Minibinder designs against the Mth938-like domain-containing protein

The binder covers a patch of the Mth938-like domain-containing protein made up of a loop, two arginines on the helix that follows it, and a phenylalanine on a strand. The binder itself is a helical minibinder of 73 residues.

Target sequence: MRQPPSIDAWGGGGFRVAGVWRPGSLLILDDQPRDWAVSALSDLTPEAFAEVFAAGGAVEFVLLGTGLNNALPPRPVRDALKAAGVGLEFMSTEAAARTYNVLASEGRRLAAALIAV

Starting binder: MTLKEKYLAKLDALYAFAEGEARKGGFKSEEAFEKYASRYREFRQAIIDEDSDDEEEGFTFYYRELMNIFLNQ

The predicted pose of the binder on its target:
Amino acid sequence: MRQPPSIDAWGGGGFRVAGVWRPGSLLILDDQPRDWAVSALSDLTPEAFAEVFAAGGAVEFVLLGTGLNNALPPRPVRDALKAAGVGLEFMSTEAAARTYNVLASEGRRLAAALIAV
Amino acid sequence: MTLKEKYLAKLDALYAFAEGEARKGGFKSEEAFEKYASRYREFRQAIIDEDSDDEEEGFTFYYRELMNIFLNQ
């Protein structure tokens, strides 16, 4: 039985995931929380999604938390995900965390990539 | 008319509408309108700064997001 982690809290520069505090930005891939070395949307590049690309089609789409405000991801990032056949949904980090919890509980195979706020 | 010119005009029309609503008390506070206006200036500059005229996905985002900010304030 698949058990994706829950994002229980956000803010203060990190996230509480499955009851455990994790400082910094968060990547959830293959139902496992991972440190994500991205601190701002303006610095985001396709390389930040290397693990997603390496998953070889297992990821339907990336749910990107853009920080405090909803904001347009850089064009190279949008183009790279499109070229890899990976969907992209983006919104503020808070909205993304809430959406992840809903979609993961419904069995969707997505990656969450959340810039800490 | 270029795509940039089109979307700058759409953004400016939305802002003019919001200014009218602010004068009629359609914003919950002066602070709410100032936050809206700040986002308008940010988005307008982002369209101006874009190097290409084929970034319609981005231009559409700025217009729709400014609308959403107005509707949700």

On the target, the loop runs through N69, N70, A71 and L72, the arginines are R75 and R78, and the phenylalanine is F90. The binder meets them with its second helix, its third helix and the loop between the two. All structures and binding effects here are computed, not measured, and may be mistaken. Each design edits the current lead, initially the starting binder, and is compared with it.

Design 1. F61Y adds a hydroxyl to a ring on the binder's third helix that packs against target N70, A71, L72 and F90. The design is predicted to bind far worse, and no reliable bound structure emerges. The ring probably sits in a close-fitting, largely nonpolar site that cannot accommodate an extra polar group.

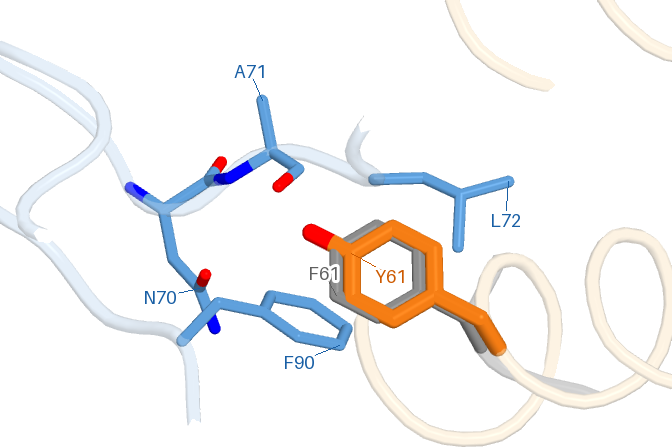
F61Y beside target N70, A71, L72 and F90, with the old side chain in gray, the new one in orange and the target's residues in blue. Throughout, dashed lines are the polar contacts of just the one model drawn; the description keeps to bonds found in a majority of the models.

Design 2. E57L puts leucine in place of a third-helix glutamate that forms a salt bridge with target R78. Predicted binding is worse, and the binder's placement becomes uncertain. Leucine cannot pair with arginine's positive charge, which likely explains the loss.

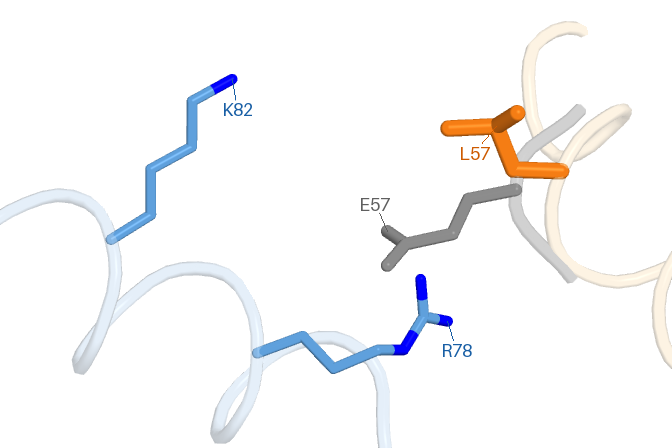
E57L with target R78 and K82.

Design 3. E55D shortens an acidic side chain in the binder's loop, also salt-bridged to target R78, by one carbon. This version is predicted to bind better and becomes the current lead. D55 keeps the bridge and also packs against target R75. The shorter, less flexible side chain may hold its charge in place while fitting closer to the arginine pair.

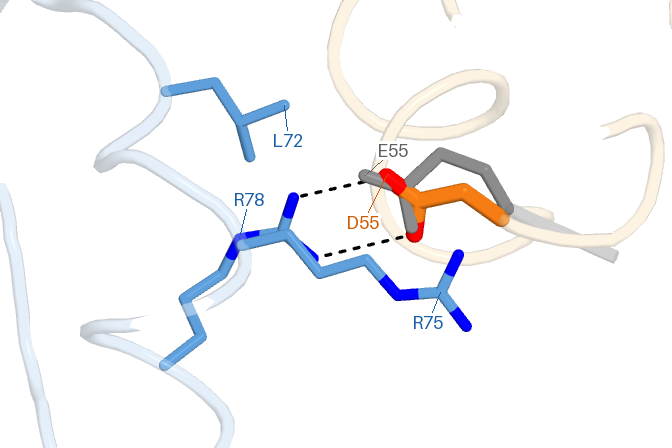
E55D with target L72, R75 and R78.

Design 4. D55N swaps that aspartate, which touches both target arginines, for a neutral amide. The prediction is for far worse binding, with no dependable model of the complex. Since asparagine is almost the same size and shape, the negative charge appears to be what matters.

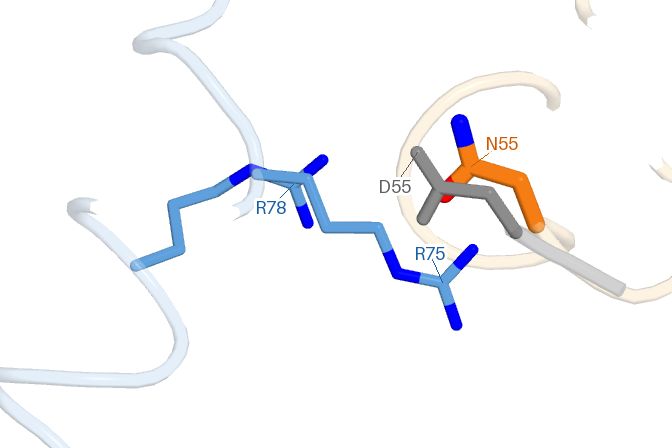
D55N with target R75 and R78.

Design 5. A46G in the binder's second helix comes together with D51P in its loop; neither original residue has a steady contact with the target. The pair is predicted to bind better, so both edits join E55D in the current lead. The new residues also make no lasting contact, leaving the gain unexplained by the interface. Proline might stiffen the loop that presents the acidic side chains, but the effects of the two edits cannot be separated.

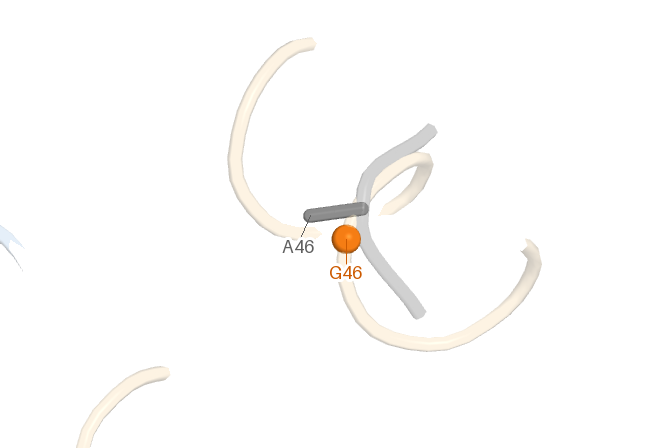
A46G, with no target residue close enough to be drawn.

Design 6. E57K reverses the charge of the binder glutamate paired with target R78. The resulting design is predicted to bind far worse. The salt bridge is gone, and the lysine lies near target K82, so an attraction has probably been exchanged for a repulsion.

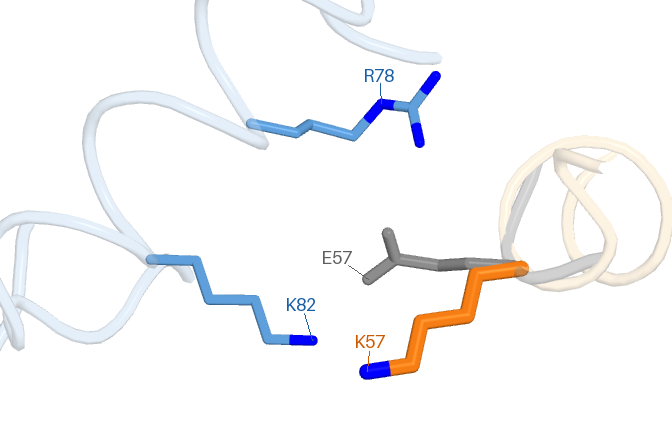
E57K with target R78 and K82.

Design 7. R39F replaces an arginine on the binder's second helix that rests against target N69 and hydrogen-bonds to the backbone of N70. Binding is predicted to be far worse. Phenylalanine still packs against N69 but has no hydrogen-bond donor in its side chain, suggesting that packing alone is insufficient here.

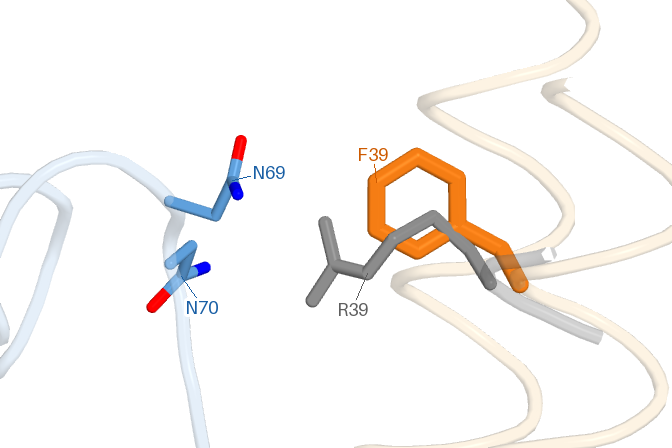
R39F with target N69 and N70.

Design 8. E57Q and E65Q neutralize two glutamates on the binder's third helix. E57 pairs with target R78, while E65 packs against target N70 and hydrogen-bonds to it. Together the edits give far worse predicted binding. Each glutamine forms a hydrogen bond with the same partner, but the salt bridge and the packing on N70 disappear. Losing the charge at 57 would fit designs 2 and 6, although E65Q may also contribute.

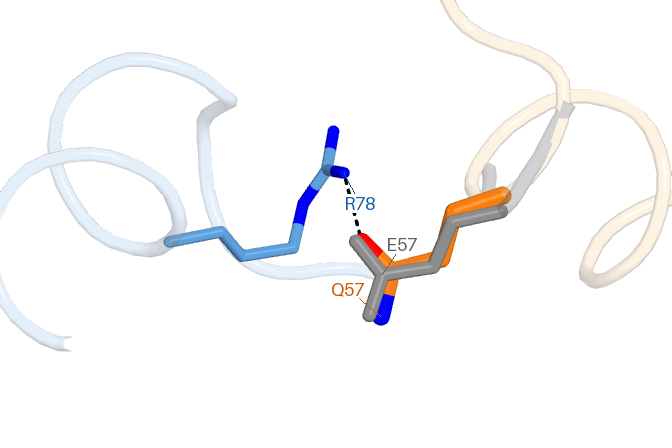
E57Q with target R78.

Design 9. L8I in the binder's first helix and F33Y in its second alter residues that have no consistent contact with the target. The design is predicted to bind about the same, and the current lead stays. Neither replacement engages the target either, which fits the neutral result of two conservative edits.

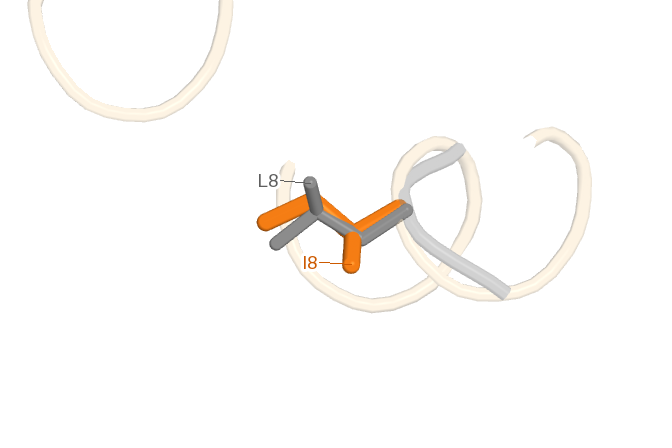
L8I, with no target residue near enough to appear.

Design 10. G58A and F61Q both fall on the binder's third helix, where G58 only grazes target L72 and R78, and F61 lies against N70, A71, L72 and F90. This combination is predicted to bind far worse, and its position on the target is unresolved. A polar amide is probably a poor substitute for the ring, and the added methyl may crowd the interface, but this design cannot apportion the loss.

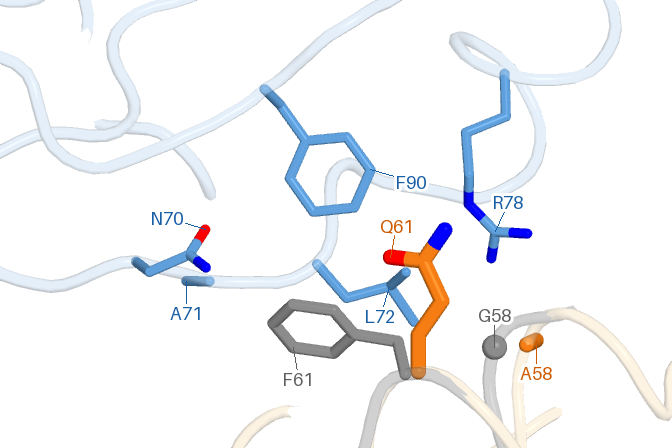
F61Q and G58A laid onto the earlier design's pose, with target N70, A71, L72, R78 and F90.

Design 11. D54A removes a carboxylate in the binder's loop that forms a salt bridge with target R75. Far worse binding is predicted. Alanine hardly reaches the arginine, and the other loop residues around R75 apparently cannot make up for the missing charge pair.

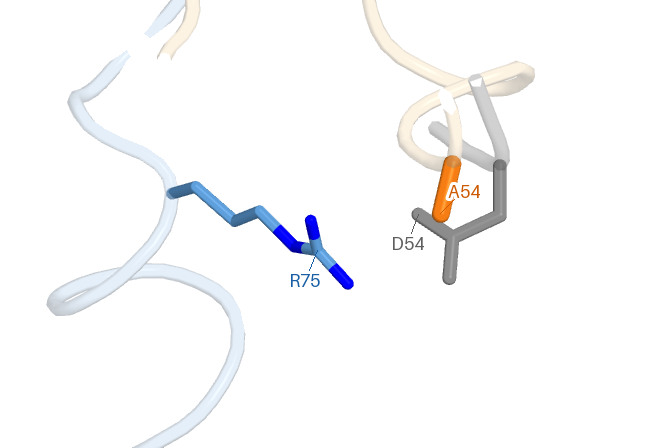
D54A with target R75.

Design 12. F61A cuts the binder's ring against target N70, A71, L72 and F90 back to a methyl group. The design is predicted to bind far worse and yields no trustworthy bound structure. Alanine presumably leaves the site unfilled. Taken with the tyrosine result, this suggests that the position needs both bulk and nonpolar character.

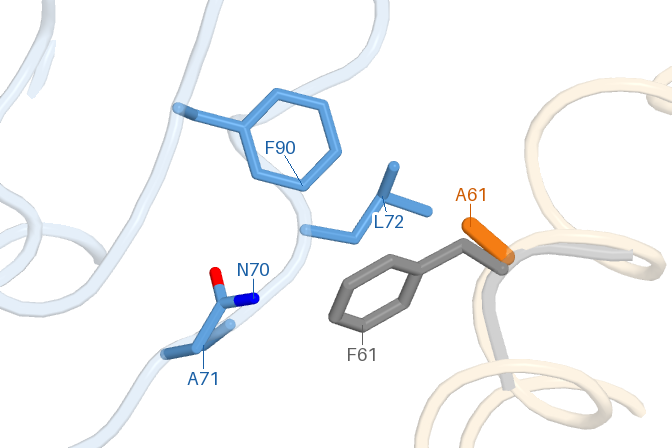
F61A with target N70, A71, L72 and F90.

Design 13. E57L returns, now with Y62K, replacing the binder's salt bridge to target R78 and a third-helix tyrosine that packs on target L72. Predicted binding is far worse, with no settled placement of the binder. The drop exceeds that of E57L alone, hinting that lysine covers L72 poorly, though design 2 was built on an earlier lead.

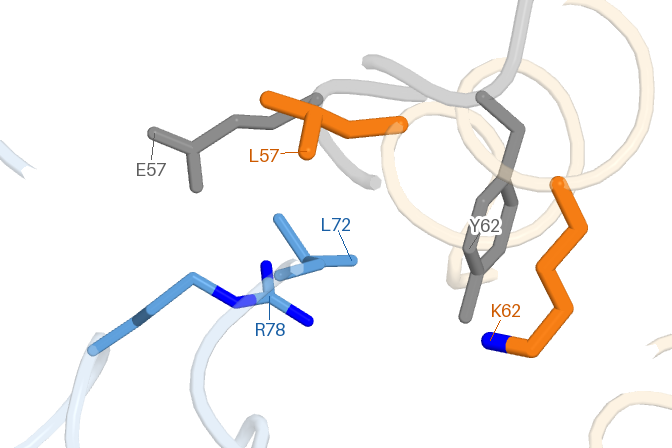
E57L and Y62K with target L72 and R78.

Design 14. G58E introduces an acidic side chain where the binder's glycine just brushes target L72 and R78. It is predicted to bind far worse. E58 packs against L72 and binder E57 gains packing on R78, but binder R39 loses its contacts with N69 and N70. A salt bridge that the current lead makes from loop residue E50 to target R75 also breaks. The added bulk seems to shift the binder, costing more than it gains.

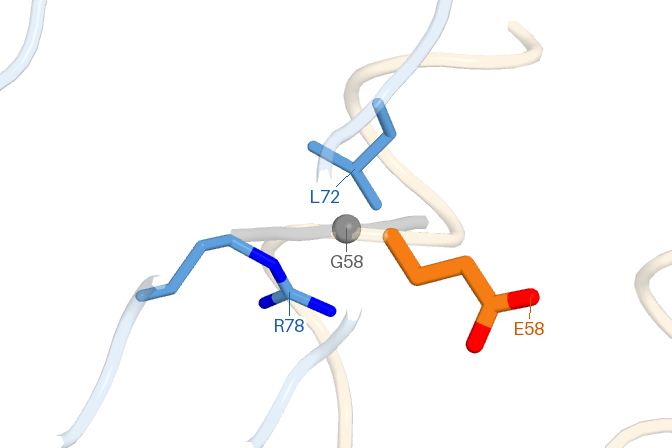
G58E with target L72 and R78.

Design 15. G58R puts a long, positive side chain at the same lightly touching glycine. This design, too, is predicted to bind far worse. R58 packs on target L72 but sits near the like charge of R78. Although binder E57 gains packing on both, R39 loses its hydrogen bond to N70, and E50 and S52 lose their bonds to R75. With either charge unfavorable, lack of room is the likely common cause.

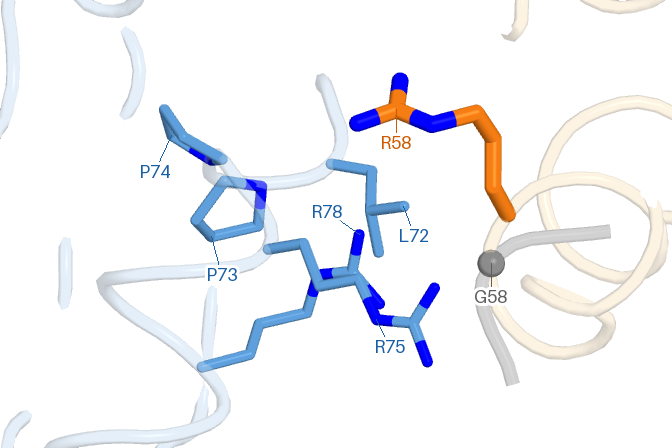
G58R with target L72, P73, P74, R75 and R78.

Design 16. E50K and E57Q replace two binder glutamates, salt-bridged to target R75 and R78 respectively. The pair is predicted to bind far worse, and the complex cannot be modelled with confidence. Each arginine loses an acidic partner and the lysine may repel R75, though the share of each edit is unknown.

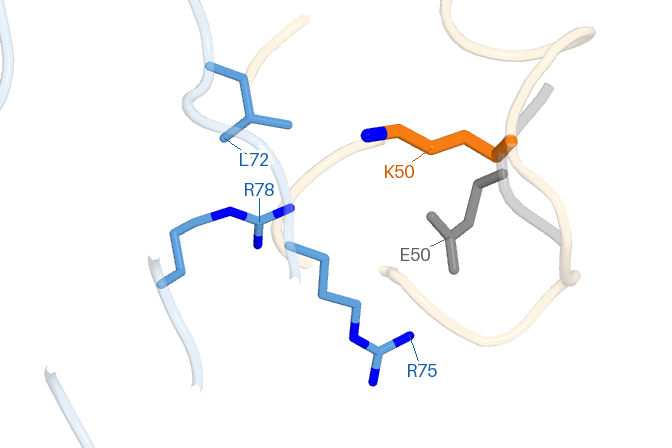
E50K with target L72, R75 and R78.

Design 17. E50F and D55L make two acidic positions in the binder's loop hydrophobic. E50 pairs with target R75, while D55 packs on R75 and pairs with R78. The prediction is again far worse binding, without a reliable bound arrangement. Nonpolar bulk probably cannot replace these charge pairs; design 4 suggests that losing the charge at 55 could be enough by itself.

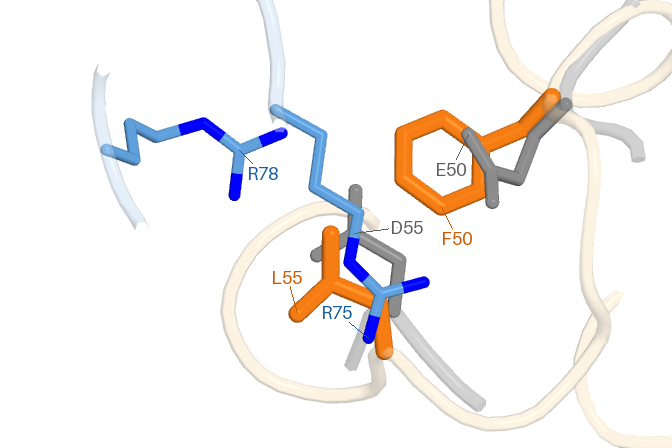
D55L and E50F laid onto the earlier design's pose, with target R75 and R78.

Design 18. R39K keeps the positive charge of the binder arginine that packs on target N69 and bonds to the N70 backbone. The design is predicted to bind far worse. Lysine makes only a glancing contact with N69 and loses the hydrogen bond. As phenylalanine loses that bond too, arginine's reach and hydrogen-bonding guanidinium group seem more important than charge alone.

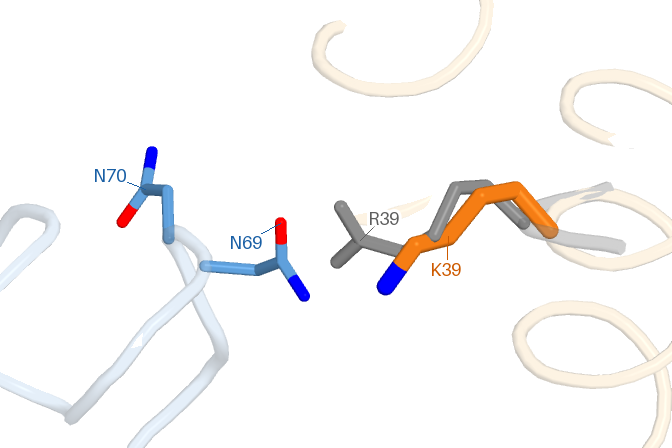
R39K with target N69 and N70.

The best design overall is design 5, carrying A46G, D51P and E55D. It is predicted to bind far better than the starting binder, and its interface is modelled with confidence.

Final binder: MTLKEKYLAKLDALYAFAEGEARKGGFKSEEAFEKYASRYREFRQGIIDEPSDDDEEGFTFYYRELMNIFLNQ

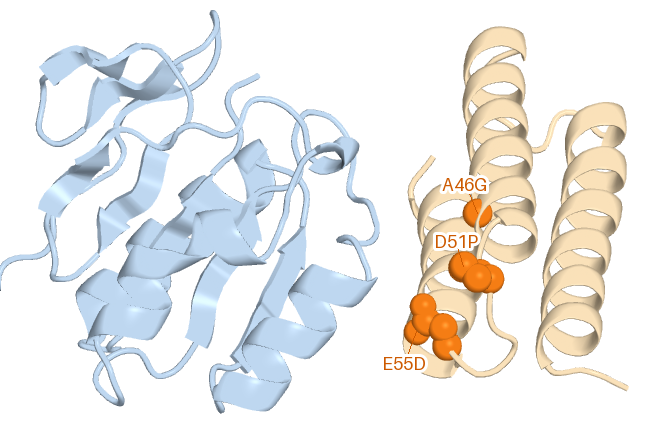
The final complex, with the target in pale blue, the binder in pale orange and the side chains that differ from the start as orange spheres.

Against this target, the predictions favor a cluster of negative charges around R75 and R78. Binder E50 and D54 pair with R75, supported by a hydrogen bond from S52, while D55 and E57 pair with R78. Aspartate is preferred to glutamate at 55, and single edits support keeping the charge at 54, 55 and 57.

Along the target's loop, they favor phenylalanine at binder position 61, reaching F90 as well, and arginine at 39 to bond with the N70 backbone. Binder Y62 covers L72 and E65 hydrogen-bonds to N70, although these two, like E50, were edited only in combination. G46 and P51 are favored as a pair. The changes to avoid are neutral or positive replacements in the acidic cluster, a smaller or more polar residue at 61, loss of the hydrogen bond at 39, and a bulky side chain in place of G58.